# Reading an antibody interface on a YlxR family protein

The binder, an antibody Fv, covers a largely helical face of a YlxR family protein from Ornithinimicrobium. One helix mixes glutamines with hydrophobic residues, another carries several glutamates, and loops and strands border them. All structures and outcomes here are model predictions, untested by experiment.

Target, possibly a single domain: MLLRVVARRDEATGRWILRPDERRRGAGRGAYVHPDPQCLQTAIARRAFGRALRLPAGSQTDASAVQERLEQQQE

Starting design: VH: QVQLVQSGGGVVQPGRSLKLSCLASGYIGEFYQINWVKQRPGRGLEWIGRISLRRGNTHYNQDFKDRFTISRDKSKNTLYLQMNSLRPEDTAVYYCAREMDFEFNDWGQGTLVTVSS VL: DIQMTQSPSTLSASVGDRVTITCKASENIDLGLSWYQQKPGKAPKLLIYGEGNLHTGVPSRFSGSGSGTDFTLTISSLQPDDFATYYCGQFFNFKFTFGQGTKVEVK

Numbering is sequential along each chain. Binder residues are marked VH or VL; the rest are the target's. Each variant is built on and compared with the current lead, initially the starting design.

## Variant 1

VH Phe102 nestles against Leu40, Gln41, Ile44 and Gln67, VL Gly50 grazes Ala45, and VL Phe91 lies against Pro37 and Gln41. Does changing VH phenylalanine 102 to isoleucine, VL glycine 50 to leucine and VL phenylalanine 91 to tyrosine improve predicted binding?

No, it is far worse. The leucine reaches Ile44 and Ala45 and the tyrosine's backbone hydrogen-bonds to Gln41, but the isoleucine only skims its neighbours. Losing the VH ring may contribute, though three changes share the result.

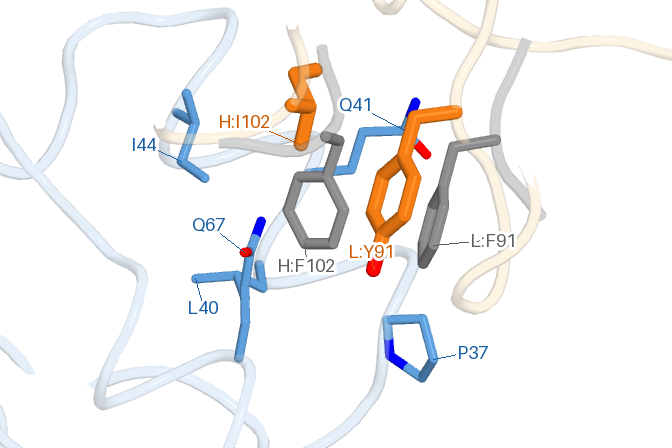
VH phenylalanine 102 to isoleucine and VL phenylalanine 91 to tyrosine near Pro37, Gln41 and Ile44, with old side chains gray, new ones orange and target residues blue. Dashes in these pictures mark polar contacts in a single prediction; the text follows the consensus of the predictions, so the two can differ.

## Variant 2

VL Gly50 sits just beside Ala45. Is VL glycine 50 to leucine alone enhancing, neutral or detrimental to predicted affinity?

Detrimental. Leucine meets Gln41, Ile44 and Ala45, but VL contacts with Pro37 and Gln74 disappear. Extra bulk may nudge the helix out of place.

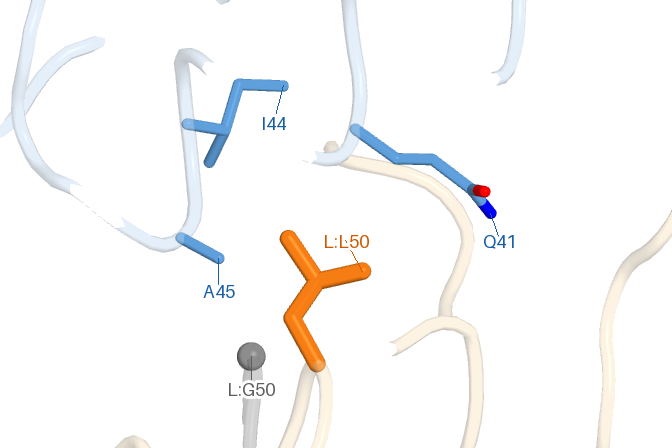
VL glycine 50 to leucine beside Gln41, Ile44 and Ala45.

## Variant 3

VL Thr56 hydrogen-bonds to Gln60. Does VL threonine 56 to isoleucine give stronger, weaker or unchanged predicted binding?

Essentially unchanged. Isoleucine only brushes Gln60, suggesting that this hydrogen bond is dispensable.

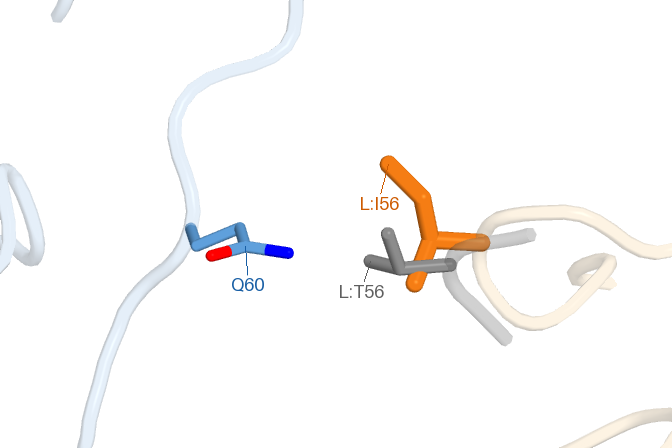
VL threonine 56 to isoleucine beside Gln60.

## Variant 4

VH Arg55 rests on Glu68 and Gln72, VH Phe102 sits between the helices, and VL Tyr49 grazes Arg47. What is the predicted effect of VH arginine 55 to valine, VH phenylalanine 102 to leucine and VL tyrosine 49 to aspartate?

Strongly negative. The binder shifts: valine meets Ser64 and Glu68, aspartate still only grazes Arg47, and leucine gains Ala45 but loses Leu40 and Gln67. New salt bridges elsewhere to Arg46 and Arg47 do not compensate. The missing phenylalanine is again a suspect.

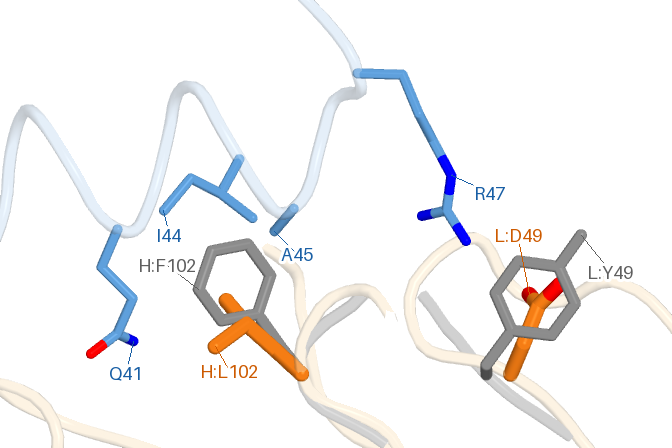
VH phenylalanine 102 to leucine and VL tyrosine 49 to aspartate near Ile44 and Arg47, with the old binder laid onto the new pose.

## Variant 5

VH His59 contacts Glu71 and Gln74, VH Glu99 hydrogen-bonds to Gln67, and VH Asp101 bonds to Ala63's backbone and Gln67, close to the like-charged Asp62. Do VH histidine 59 to threonine, glutamate 99 to leucine and aspartate 101 to glutamine affect predicted binding at all?

Yes, they weaken it. Threonine loses contact, leucine merely leans on Gln67, and glutamine bonds to Thr61 instead. The lost hydrogen bonds may outweigh any relief from charge repulsion.

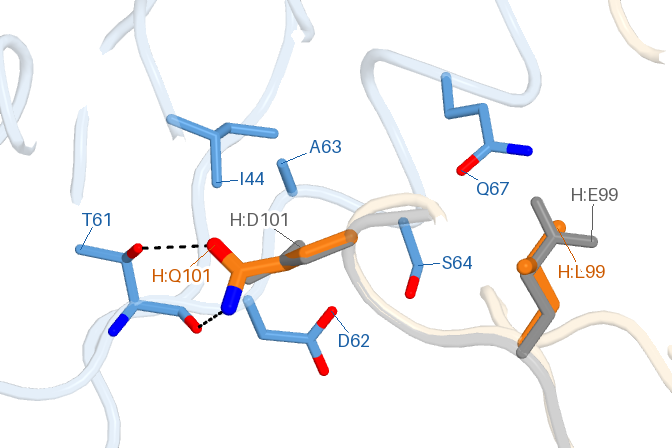
VH aspartate 101 to glutamine and glutamate 99 to leucine near Thr61, Asp62 and Gln67.

## Variant 6

VH Met100 touches Arg15 and Asp62, VL Phe91 covers Pro37 and Gln41, and VL Phe94 spans Pro37, Leu70, Glu71 and Gln74. With VH methionine 100 to phenylalanine, VL phenylalanine 91 to valine and VL phenylalanine 94 to tyrosine, is predicted binding worse than the current lead's?

Yes, worse. Tyrosine adds a hydrogen bond to Leu70's backbone, but the new phenylalanine loses Arg15 and valine scarcely reaches Gln41. Thinner packing is a plausible cause.

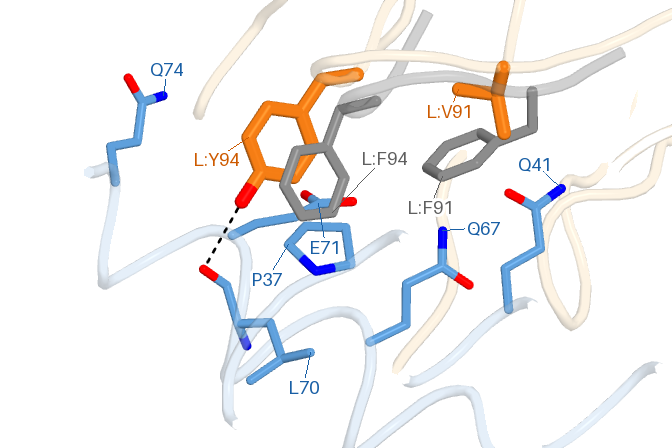
VL phenylalanine 94 to tyrosine and phenylalanine 91 to valine near Pro37, Gln41 and Leu70.

## Variant 7

VH Arg50 forms a salt bridge with Glu71, VH Ser52 hydrogen-bonds to Glu68, and VL Phe91 lies against Pro37 and Gln41. Do VH arginine 50 to tyrosine, VH serine 52 to proline and VL phenylalanine 91 to glycine make a better predicted binder?

No, a far worse one, which cannot be placed reliably on the target. Removing a charge, a hydroxyl and a ring together probably strips away too much support.

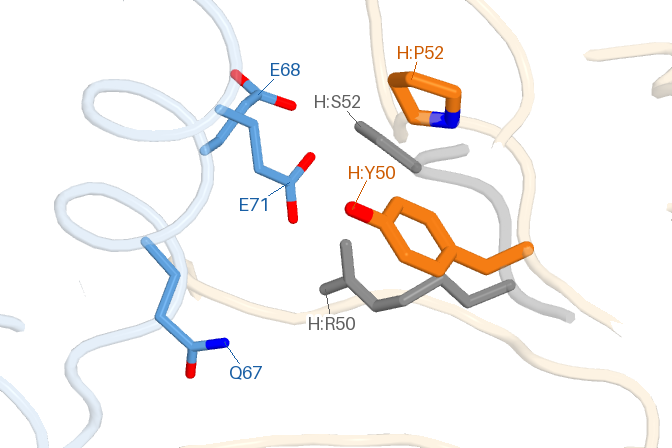
VH arginine 50 to tyrosine and serine 52 to proline near Glu68 and Glu71, laid onto the earlier design's pose.

## Variant 8

VH Arg55 lies along Glu68 and Gln72. Is VH arginine 55 to proline predicted to be enhancing, neutral or detrimental?

Neutral. Proline hardly reaches either residue, and VH Ser52 switches its hydrogen bond from Glu68 to Glu71. This loop position seems forgiving.

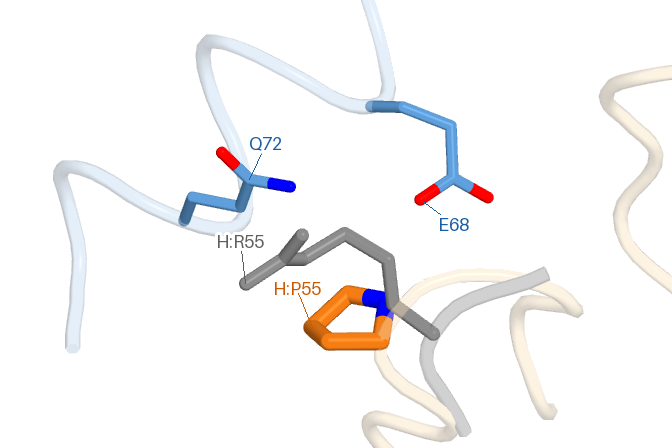
VH arginine 55 to proline beside Glu68 and Gln72.

## Variant 9

VH Tyr27 hydrogen-bonds to Asp10 and touches Thr13, VH His59 contacts Glu71 and Gln74, and VL Leu31 rests on Ala45 and Arg46. Do VH tyrosine 27 to tryptophan, VH histidine 59 to glycine and VL leucine 31 to isoleucine leave predicted binding stronger, weaker or unchanged?

Much weaker. Isoleucine keeps both neighbours, but tryptophan loses Asp10 and glycine makes no lasting contact. The VH changes look likelier causes, though neither is isolated.

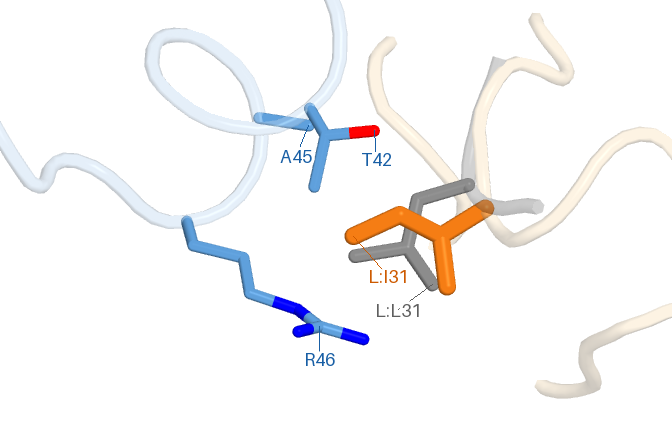
VL leucine 31 to isoleucine beside Ala45 and Arg46.

## Variant 10

VH Arg54 pairs with Glu68, VH Asn57 grazes Glu71 and Glu75, and VL Leu31 meets Ala45 and Arg46. What is the predicted effect of VH arginine 54 to tryptophan, VH asparagine 57 to threonine and VL leucine 31 to phenylalanine?

Negative. Threonine hydrogen-bonds to Glu75, but tryptophan cannot replace the salt bridge and phenylalanine loses Arg46. Either loss could contribute.

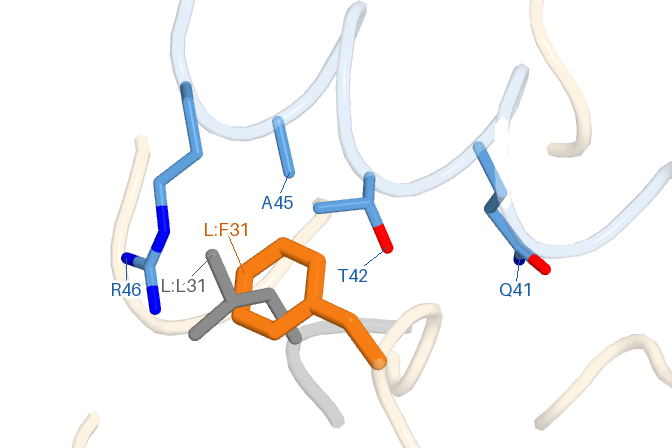
VL leucine 31 to phenylalanine near Ala45 and Arg46.

## Variant 11

VH Phe102 occupies the patch formed by Leu40, Gln41, Ile44 and Gln67. Does VH phenylalanine 102 to arginine do anything to predicted binding?

Yes, it weakens it greatly, leaving no dependable pose. This single change suggests that a charged side chain cannot substitute for the ring on this partly hydrophobic patch.

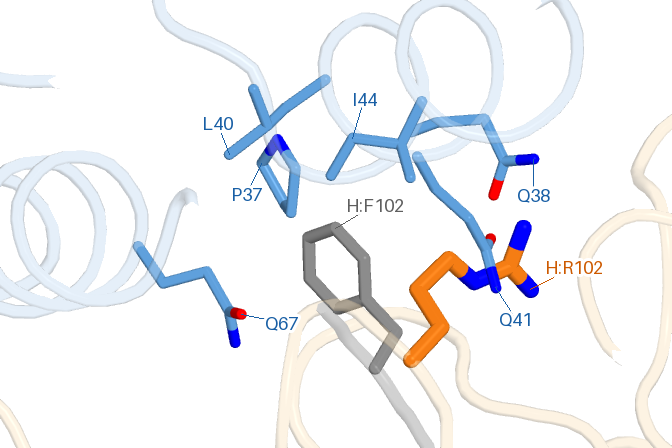
VH phenylalanine 102 to arginine near Leu40, Gln41, Ile44 and Gln67, laid onto the earlier design's pose.

## Variant 12

VH Arg50 pairs with Glu71. Is the VH arginine 50 to phenylalanine variant predicted to bind worse than the current lead?

Yes, worse. The ring lies against Glu71 but cannot balance its charge, so contact alone appears insufficient here.

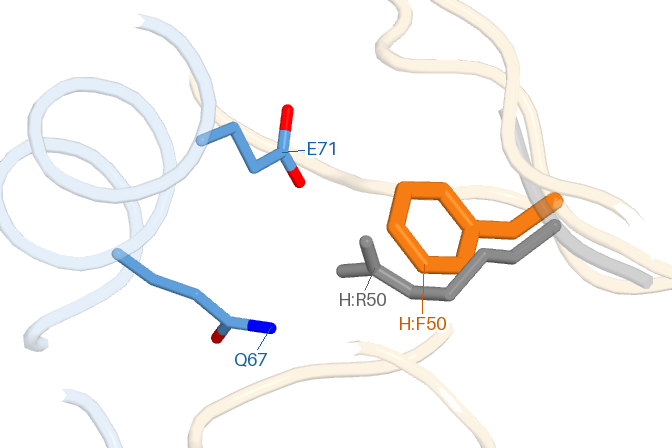
VH arginine 50 to phenylalanine beside Gln67 and Glu71.

## Variant 13

VH Arg55 rests on Glu68 and Gln72. Does VH arginine 55 to leucine make a better predicted binder?

No, it is about the same. Leucine keeps both contacts; with the proline result, this suggests that the current lead needs no charge here.

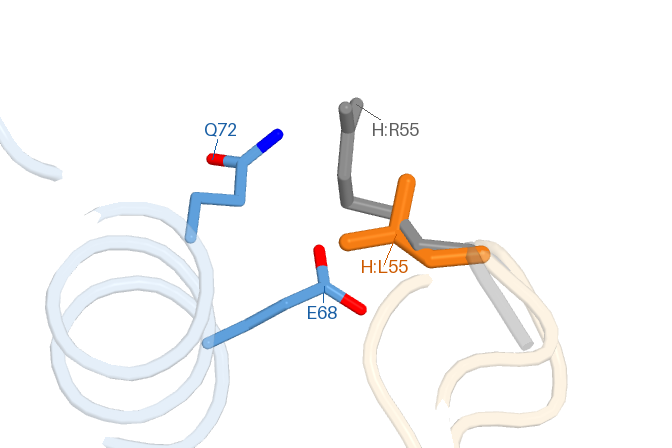
VH arginine 55 to leucine beside Glu68 and Gln72.

## Variant 14

VL Asn93 hydrogen-bonds to Gln74. Is VL asparagine 93 to aspartate enhancing, neutral or detrimental to modelled affinity?

Neutral. Aspartate bonds to Gln38 through its backbone instead, apparently an even trade.

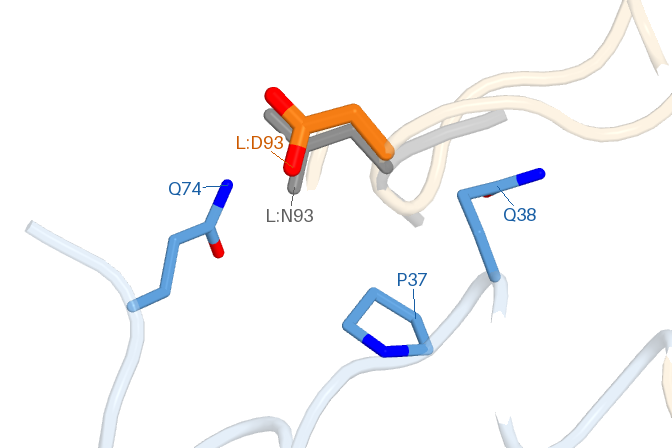
VL asparagine 93 to aspartate near Gln38 and Gln74.

## Variant 15

VH Arg50 pairs with Glu71, VH His59 contacts Glu71 and Gln74, and VH Met100 touches Arg15 and Asp62. Do VH arginine 50 to lysine, histidine 59 to threonine and methionine 100 to histidine give stronger, weaker or unchanged predicted binding?

Roughly unchanged. Threonine loses contact and histidine retains only Asp62, but lysine preserves the salt bridge. Positive charge at VH 50 seems to matter more than which residue supplies it.

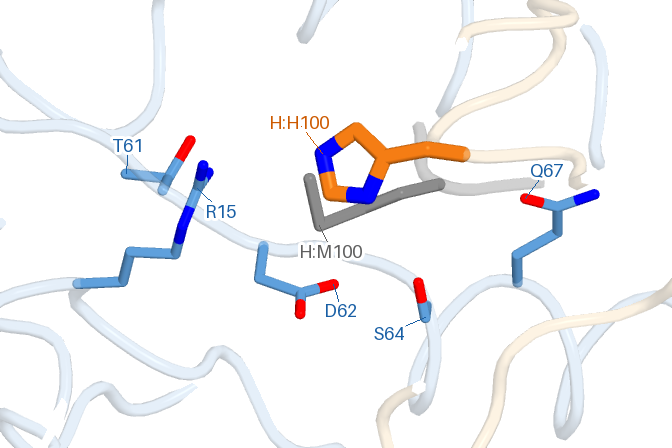
VH methionine 100 to histidine near Arg15 and Asp62.

## Variant 16

VH Asn57 only skims Glu71 and Glu75. What is the predicted effect of VH asparagine 57 to lysine?

Positive, and this variant becomes the current lead. Lysine lies against Glu75, while VH Arg55 replaces VH Arg54 as Glu68's salt-bridge partner and VH Gln33 bonds to Glu71. Lysine forms no salt bridge itself, but its reach and charge plausibly suit this acidic helix.

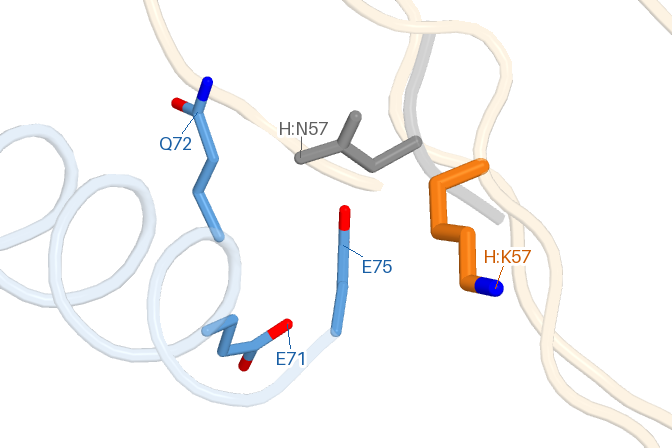
VH asparagine 57 to lysine beside Glu71 and Glu75.

## Variant 17

VH Ile28 makes no lasting contact, VH Gln33 hydrogen-bonds to Glu71, and VL Phe92 touches Gln38. Do VH isoleucine 28 to threonine, VH glutamine 33 to phenylalanine and VL phenylalanine 92 to tyrosine affect predicted binding?

Yes, they strengthen it, and all three carry forward into the current lead. Threonine hydrogen-bonds to Asp10 and touches Ala12, phenylalanine spreads across Gln67, Glu68 and Glu71, and tyrosine keeps Gln38. VH Tyr32 also takes over from VH Phe31 against the helix. Broader coverage may explain the gain, but no single change can claim it.

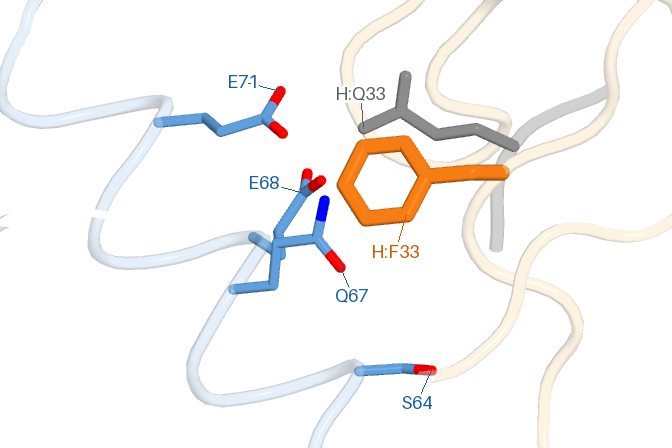
VH glutamine 33 to phenylalanine beside Gln67, Glu68 and Glu71.

## Variant 18

VL Glu51 has no lasting target contact. Is the VL glutamate 51 to alanine variant predicted to bind worse than the current lead?

No, they are comparable, so the lead stands. Alanine also stays clear of the target, which probably explains the indifference.

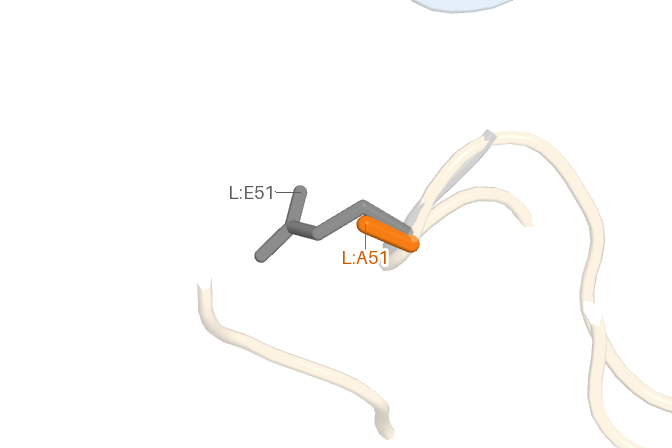
VL glutamate 51 to alanine, with no target residue close enough to draw.

## What this target wants

Variant 17 is the best design, with a confidently modelled interface and better predicted binding than the start. It combines VH Thr28, Phe33 and Lys57 with VL Tyr92.

Final design: VH: QVQLVQSGGGVVQPGRSLKLSCLASGYTGEFYFINWVKQRPGRGLEWIGRISLRRGKTHYNQDFKDRFTISRDKSKNTLYLQMNSLRPEDTAVYYCAREMDFEFNDWGQGTLVTVSS VL: DIQMTQSPSTLSASVGDRVTITCKASENIDLGLSWYQQKPGKAPKLLIYGEGNLHTGVPSRFSGSGSGTDFTLTISSLQPDDFATYYCGQFYNFKFTFGQGTKVEVK

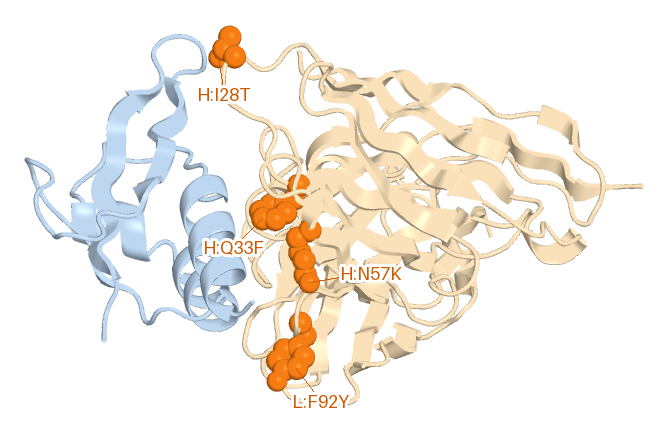
The final complex, with the target pale blue, the binder pale orange and side chains that differ from the start as orange spheres.

The predictions favor phenylalanine at VH 102 against Leu40 and Ile44, a positive charge at VH 50 facing Glu71, and lysine at VH 57 beside Glu75. As a group, they favor a small hydrogen-bonding residue at VH 28, an aromatic ring at VH 33 and tyrosine at VL 92. Evidence from combined changes also supports keeping VH Tyr27, Glu99 and Asp101, and VL Phe91.

VH 55 and VL 51, 56 and 93 tolerate the single changes tried. The predictions argue against arginine at VH 102, an uncharged ring at VH 50 and leucine's bulk at VL 50, and, less certainly, against aliphatic replacements for VH Phe102.